# Side-chain replacements in a nanobody against a putative Se/S carrier protein-like domain

Target, a putative Se/S carrier protein-like domain-containing protein from a Clostridiales bacterium (possibly a single domain of it): MNDYIIAVFSLRTSTMQFNSALNRGGVKSLVIETPKAASASCGISVRFDIKNLERAKDILKQSGIKNFVRFYRVSFMYNQTRLTPVN

Starting nanobody (VHH): QVQLQESGGGLVQAGGSLRLSCAASGTTVSKNLSGWYRQAPGKEREFVATIDKDGSTDYADSVKGRFTISRDNAKNTVYLQMNSLKPEDTAVYYCAVFKLGRVDDPNARHYWGQGTQVTVSS

Predicted complex (target, then binder):
Amino acid sequence: MNDYIIAVFSLRTSTMQFNSALNRGGVKSLVIETPKAASASCGISVRFDIKNLERAKDILKQSGIKNFVRFYRVSFMYNQTRLTPVN
Amino acid sequence: QVQLQESGGGLVQAGGSLRLSCAASGTTVSKNLSGWYRQAPGKEREFVATIDKDGSTDYADSVKGRFTISRDNAKNTVYLQMNSLKPEDTAVYYCAVFKLGRVDDPNARHYWGQGTQVTVSS
């Protein structure tokens, strides 16, 4: 299972806008329930493949979408999911 | 297989009202995040409104106070009531159902309808 990135926003509308911006920009992404370990969330986040992190950062910067909190790397290990903040 | 069928679009004069419907099959609207997006000619598809499992709603600033999202769980249908329509509301309106999952859920996915045209004339 490949690692993912989640983008966390404090507003649901921002989450939906970013998901649309990523898919339009060729970054396959989904809206998912935010893991409880990720604070300051509106309850939903955008998930995409870690290989697209730099492209996703560029899209976010160009988009002007408000209320971004941070990216997390989601790592999958046998029987565990781990979240690591990413700058 | 999931199908989303929009209906209720058309031509309306500014200040008028329309009600869009999205009949879903193959997925349950009351168990998912559902919503409406729109795309005007030459513009990016933009968020309009969502309704979550618990009935919570969110709206784009441009439509707040004029549009109302709702659903009928027995009919598995999502609605968008559009009042006080303006020419800038002219767009193709798309229904969406977001089958949310946990971050590791392989079954998380999004479904989209084919769109219904709304044209608001001055």
């Amino acid at each position: 299972m490949n690692d993912y990135i989640i983008a966390v926003f404090s507003l649901r509308t921002s989450t939906m806008q970013f998901n649309s911006a990523l898919n339009r920009g060729g970054v396959k992404s989904l809206v998912i329930e935010t893991p409880k370990a990720a604070s300051a969330s509106c309850g939903i986040s955008v998930r995409f493949d870690i290989k697209n992190l730099e492209r996703a950062k560029d899209i976010l910067k160009q988009s002007g979408i408000k209320n971004f909190v941070r990216f997390y790397r989601v790592s999958f290990m046998y029987n565990q999911t781990r979240l690591t903040p990413v700058n | 297989q999931v199908q989303l069928q929009e209906s209720g679009g058309g031509l309306v004069q500014a200040g008028g009202s329309l009600r869009l419907s999205c009949a879903a099959s193959g997925t349950t609207v009351s168990k998912n995040l559902s919503g409406w997006y729109r795309q005007a000619p030459g513009k990016e598809r933009e968020f309009v409104a969502t309704i979550d499992k618990d009935g919570s709603t969110d709206y784009a600033d441009s439509v707040k106070g004029r549009f109302t999202i709702s659903r009928d769980n027995a009919k598995n249908t999502v609605y968008l009531q559009m009042n006080s329509l303006k020419p800038e509301d002219t767009a193709v309106y798309y229904c969406a159902v977001f089958k949310l999952g946990r971050v590791d859920d392989p079954n998380a996915r999004h479904y989209w309808g084919q769109g219904t045209q709304v044209t608001v004339s001055s």

The site spanned a helical face of the target, including Arg12, Thr13 and Met16, and strands bearing Leu30 to Glu33, Arg47 and Val74 to Phe76. In the starting design, the binder's CDR1, CDR2 and framework met the helical face, while CDR3 lay mainly along the strands. Residues were numbered sequentially along each chain, not by an antibody scheme.

Nothing was tested at the bench, and all structures and binding effects were computed. Each mutant was compared with the parent, meaning the best design up to that point.

## Y59H

The Y59H mutant seemed, by prediction, to bind about as strongly as the parent. Tyr59 in the binder's CDR2 only grazed target Thr13, and histidine did the same, so the exchange of rings altered little at the interface. Tyrosine was retained.

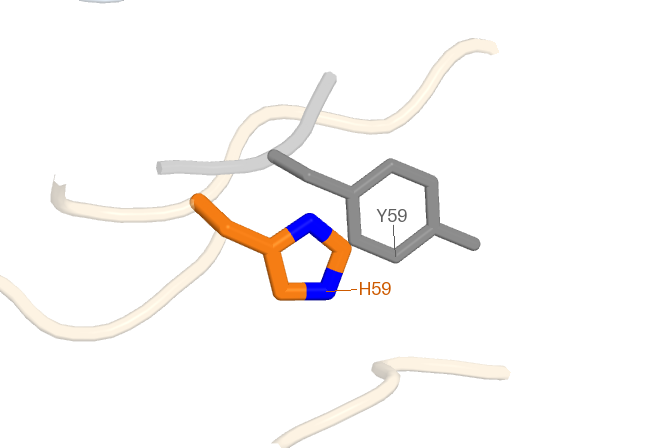
Y59H, with no target residue near enough to draw; close-ups show the old side chain in gray, the new one in orange and target residues in blue. Here and below, any dashes link polar atoms that lie close in one sampled model; the discussion ignores those that don't recur across predictions.

## V103D

For V103D, predicted binding deteriorated sharply. Val103 in CDR3 had rested against target Ile32, Pro35 and Val74, with a backbone hydrogen bond to Arg47. The mutant could not be placed reliably and was dropped. Burying a carboxylate among these nonpolar groups was probably costly, even with an arginine nearby.

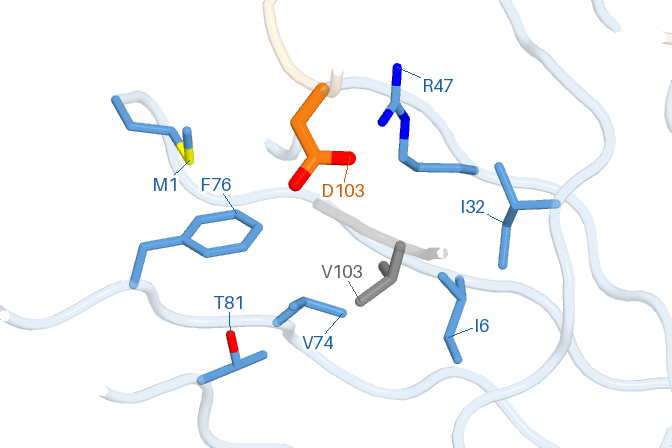
V103D laid onto the parent's pose, with target residues including Ile32, Arg47 and Val74.

## A108Y

The computed verdict on A108Y was a severely impaired binder. Ala108 in CDR3 had only brushed target Leu30 and Ile32, and no dependable complex emerged with tyrosine. The ring may have lacked room or disturbed the loop's shape, and alanine stayed.

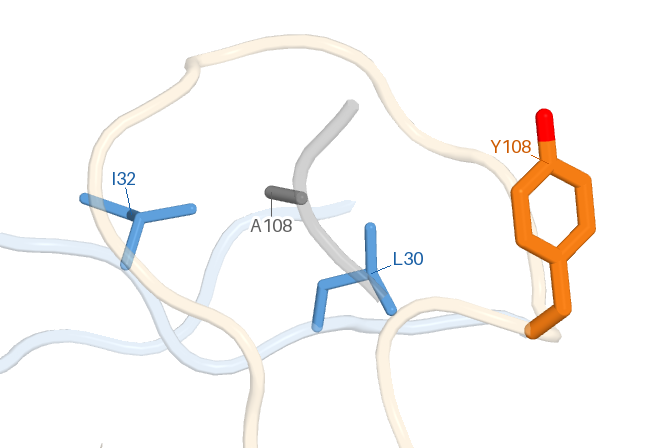
A108Y laid onto the parent's pose, beside target Leu30 and Ile32.

## D104F

For the D104F mutant, predicted affinity improved. Asp104 in CDR3 had leaned on target Phe76 alone, whereas phenylalanine also reached Tyr4, Val74 and Ser75. Binder Val103 meanwhile exchanged its contact with Ile32 for one with Tyr4. An aromatic ring presumably suited this largely hydrophobic patch better than a charge did. The mutant became the parent.

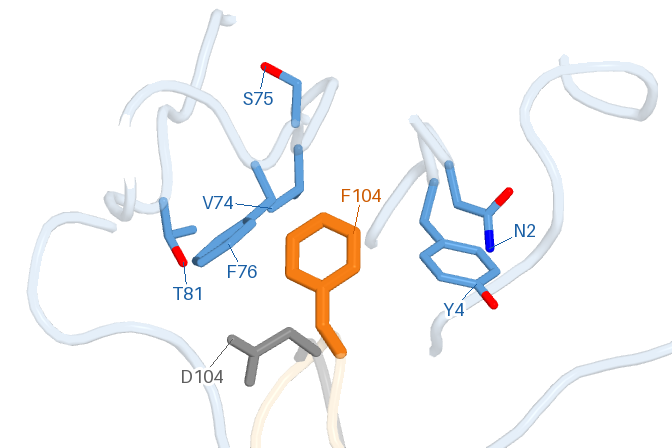
D104F with target residues including Tyr4, Val74, Ser75 and Phe76.

## V103F

When V103F was introduced, modelled binding declined. Phenylalanine kept the contacts with target Pro35 and Val74 and the backbone hydrogen bond to Arg47, but traded packing against Tyr4 and Arg47 for Leu83. Binder Leu100 also gained contacts with Ile32 and Glu33. Together with V103D, this suggested that the position needed a compact side chain as well as a nonpolar one, and valine was kept.

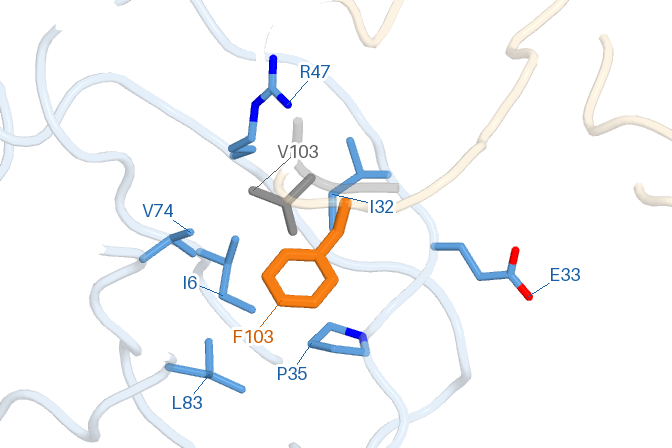
V103F with target residues including Pro35, Arg47, Val74 and Leu83.

## K99R

The K99R mutant appeared to match the parent in predicted binding strength. Neither lysine nor arginine at this CDR3 position held a lasting contact with the target, and the charge was conserved. The replacement was not adopted.

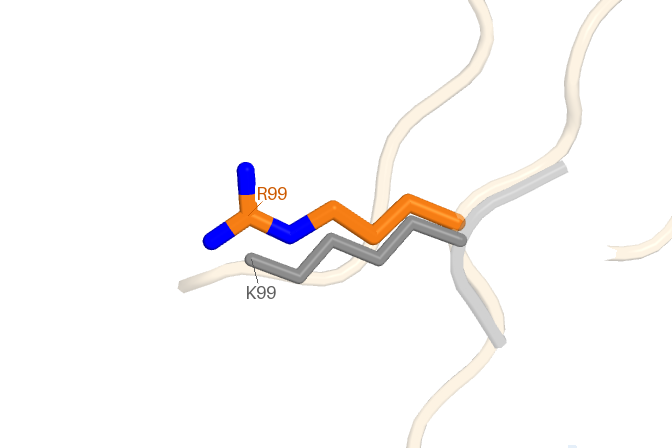
K99R, with no target residue close enough to be drawn.

## F104G

With F104G, computed binding deteriorated. Removing the CDR3 ring gave up its packing against target Tyr4, Val74, Ser75 and Phe76, leaving only glancing contact with Arg47 and Phe76. Binder Val103 shifted from Tyr4 back to Ile32, and Leu100 reached Glu33. The loss supported a direct role for the ring, although glycine may also have loosened the loop. Phe104 remained.

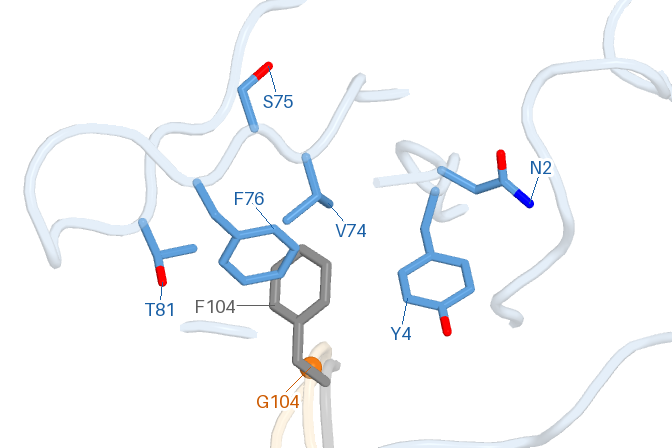
F104G with target residues including Tyr4, Val74, Ser75 and Phe76.

## D58V

D58V was judged an impaired binder in the prediction. Asp58 in CDR2 lay against target Arg12, with which it had formed a salt bridge in the starting design. Valine touched both Arg12 and Thr13, while binder Val103 lost contact with Tyr4 and Pro35. Nonpolar packing apparently could not substitute for a negative charge beside the arginine, and aspartate was retained.

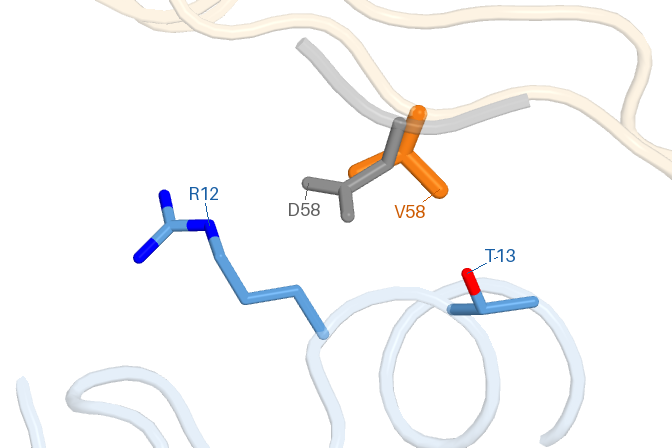
D58V beside target Arg12 and Thr13.

## D52Q

The expected affinity of the D52Q mutant declined. Asp52 in CDR2 had formed a salt bridge with target Arg12, whereas neutral glutamine merely rested against that residue. A new hydrogen bond from binder Ser56 to Arg12 evidently did not make up for the lost ion pair, so the parent stood.

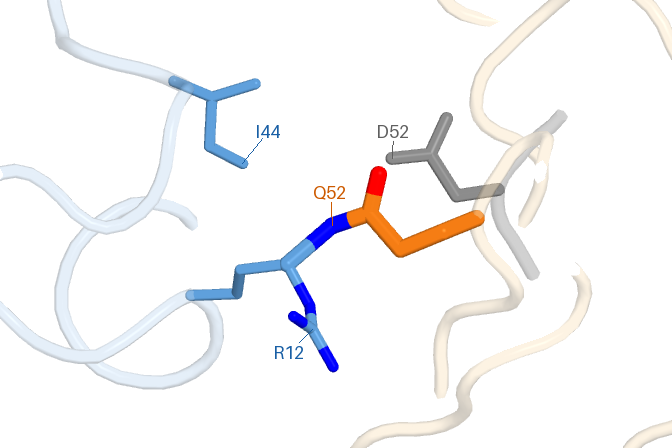
D52Q with target Arg12 and Ile44.

## H110F

When H110F was placed in the parent, predicted binding fell steeply. His110 in CDR3 had lain against target Leu30 and Val31 and hydrogen-bonded to the Val31 backbone. The mutant gave no trustworthy binding geometry and was discarded. A phenyl ring cannot make that hydrogen bond, which probably helped fix the loop against the strand.

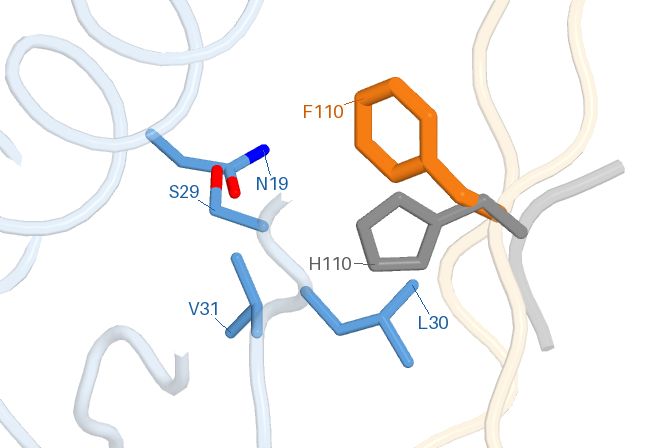
H110F with target Asn19, Ser29, Leu30 and Val31.

## Y59E

The Y59E mutant seemed to bind about as well as the parent in the model. Glutamate, like tyrosine, made only marginal contact with target Thr13. An added negative charge at this edge of CDR2 found no partner and was not carried forward.

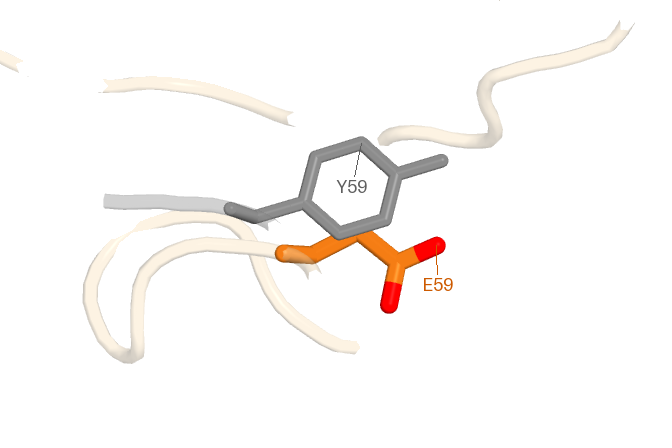
Y59E, with no target residue within drawing range.

## T50M

For T50M, predicted binding improved greatly. Thr50 in CDR2 had contacted target Met16, whereas the longer methionine lay against Arg12, and binder Ser56 gained a hydrogen bond to that arginine. The flexible, nonpolar side chain may have supported Arg12 among its polar partners. The Ser56 bond alone was an unlikely explanation, since it had also appeared in D52Q. This mutant became the parent.

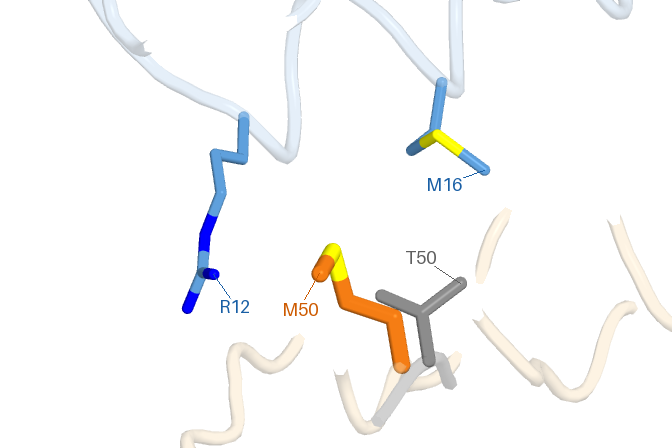
T50M with target Arg12 and Met16.

## L33G

The modelled verdict on L33G was a much weaker binder. Leu33 in CDR1 had made hydrophobic contact with target Met16, and with glycine the complex could not be modelled with confidence. Removing the side chain probably left a cavity and may have made the backbone more flexible. Leucine stayed.

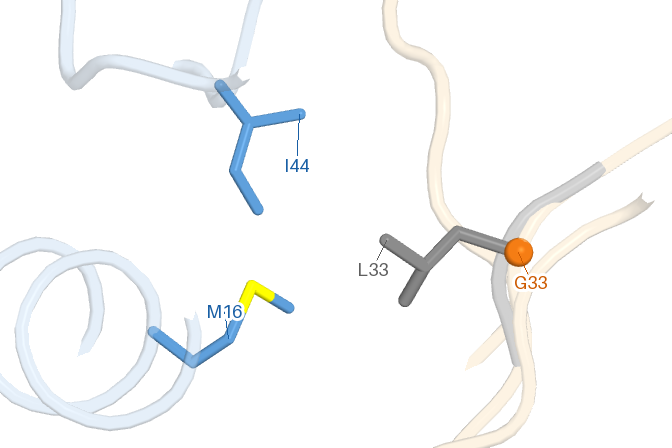
L33G laid onto the parent's pose, with target Met16 and Ile44.

## R109F

For the R109F mutant, computed affinity declined. Arginine and phenylalanine at this CDR3 position both only skimmed target Leu30, so the contacts did not explain the result. The replacement was rejected.

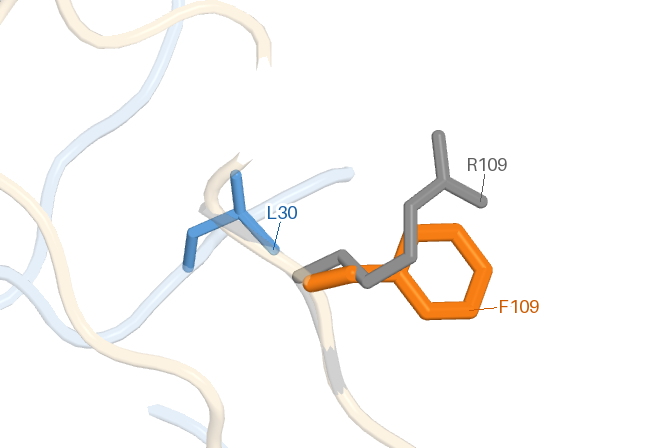
R109F beside target Leu30.

## L33I

When L33I was introduced, predicted binding held steady. Isoleucine contacted target Ile44 where leucine had contacted Met16, and binder Leu100 picked up Glu33. Set beside L33G, this implied that the CDR1 position needed hydrophobic bulk but tolerated a change in branching. The parent kept leucine.

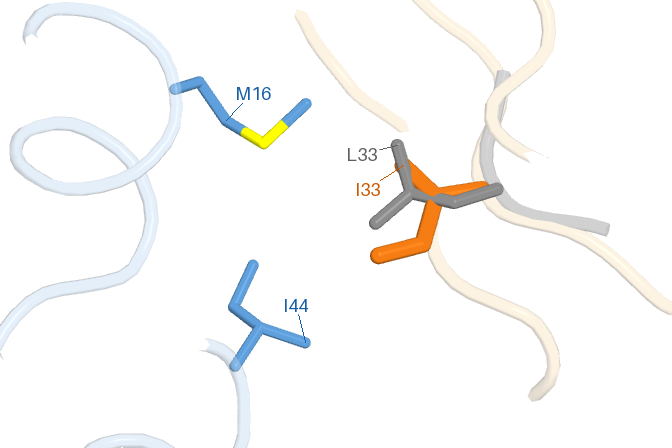
L33I with target Met16 and Ile44.

## L100I

The L100I mutant appeared, by prediction, to bind more strongly than the parent. Leu100 in CDR3 had engaged only target Val31, whereas isoleucine lay along Val31, Ile32 and Glu33. Its β-branched shape, which favors an extended backbone, may have fitted this strand better. Although a backbone hydrogen bond between binder Arg45 and target Arg24 was lost, the mutant became the parent.

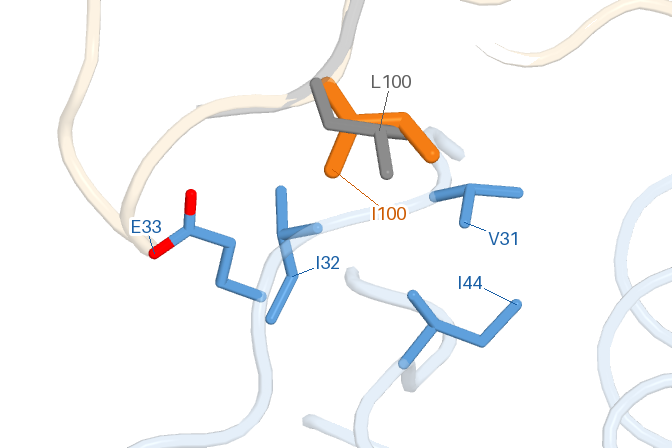
L100I with target Val31, Ile32, Glu33 and Ile44.

## D52T

With D52T, expected binding deteriorated, and the mutant was set aside. Threonine touched target Arg12, but the salt bridge was gone, as was the hydrogen bond from binder Ser56. In the framework, Tyr37 and Phe47 lost their contacts with target Ser20 and Gln17, respectively, while binder Met50 gained Met16. As with glutamine, the missing charge was the likely cause.

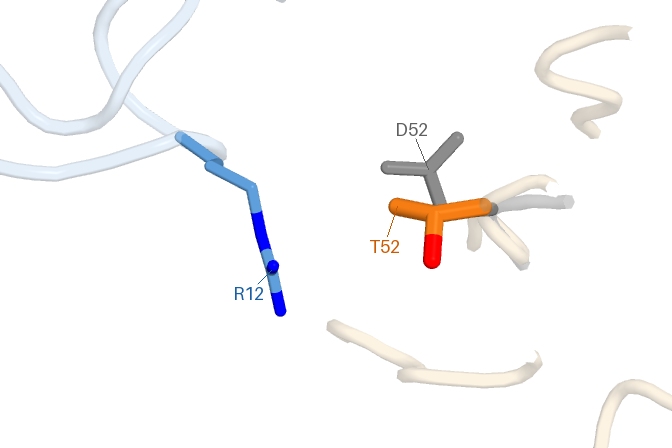
D52T beside target Arg12.

## Y59V

Y59V was predicted to be an equivalent binder and was not adopted. Valine, like the tyrosine it replaced, scarcely reached target Thr13. Binder Phe47 gained a backbone hydrogen bond to target Gln17, and binder Asp58 lost its packing against Arg12, with no clear net effect. Position 59 had thus tolerated histidine, glutamate and valine alike.

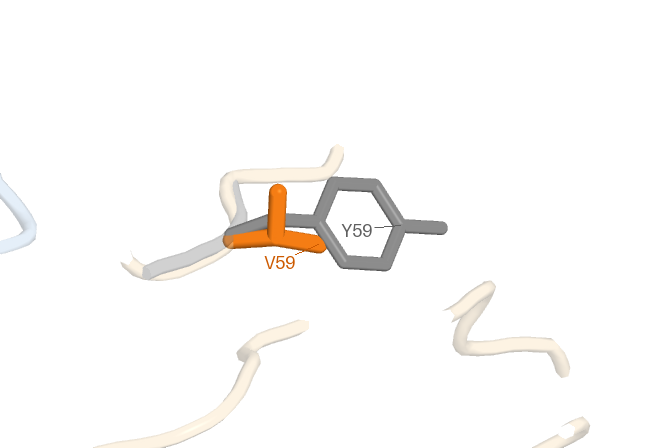
Y59V, with no target residue near enough to be shown.

## D58S

For the D58S mutant, modelled affinity declined. In this parent, Asp58 in CDR2 lay against target Arg12 and Thr13 and formed a salt bridge with the arginine; serine retained only a faint contact with Thr13. Binder Met50 gained Met16, and binder Phe98 lost Val31. Neither a small polar residue nor valine had matched aspartate, which pointed to the charge, and Asp58 was kept.

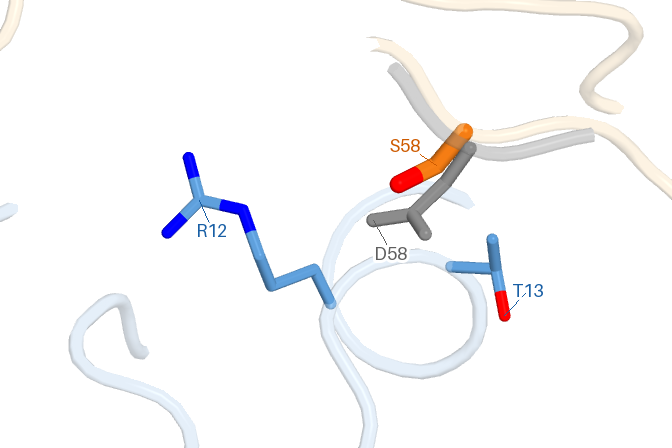
D58S beside target Arg12 and Thr13.

## Final design and interface requirements

The best design carried D104F, T50M and L100I. It was predicted to bind far better than the starting nanobody, through a confidently modelled interface.

Final sequence: QVQLQESGGGLVQAGGSLRLSCAASGTTVSKNLSGWYRQAPGKEREFVAMIDKDGSTDYADSVKGRFTISRDNAKNTVYLQMNSLKPEDTAVYYCAVFKIGRVFDPNARHYWGQGTQVTVSS

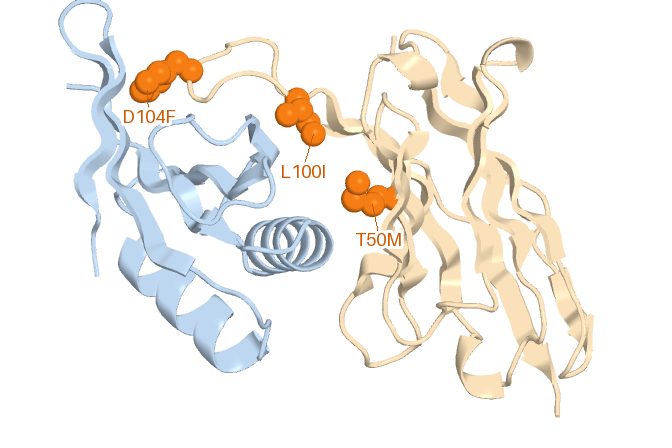
The final complex, with the target in pale blue, the binder in pale orange and side chains that differ from the start as orange spheres.

On the helical face, the predictions favored surrounding target Arg12 with binder aspartates at 52 and 58, a hydrogen bond from Ser56 and a long nonpolar side chain, methionine, at 50. Near target Met16 and Ile44, they favored leucine or isoleucine at binder position 33. Binder Tyr37, Phe47 and Phe98 also met this face but were not varied.

Along the strands, the predictions favored hydrophobic CDR3 side chains matched in shape to their surroundings: isoleucine at 100 against target Val31 to Glu33, compact valine at 103 near Ile32 and Val74, and an aromatic ring at 104 against Tyr4 and Val74 to Phe76. Hydrogen bonds from binder Gly101 to Glu33, Val103 to Arg47 and His110 to Val31, each involving backbone, accompanied this packing.

The predictions disfavored neutralizing either CDR2 aspartate, removing the side chain at 33 or 104, placing an acid or a large ring at 103, and introducing tyrosine at 108 or phenylalanine at 109 or 110. Positions 59 and 99, which made little or no contact, were indifferent to the replacements tried.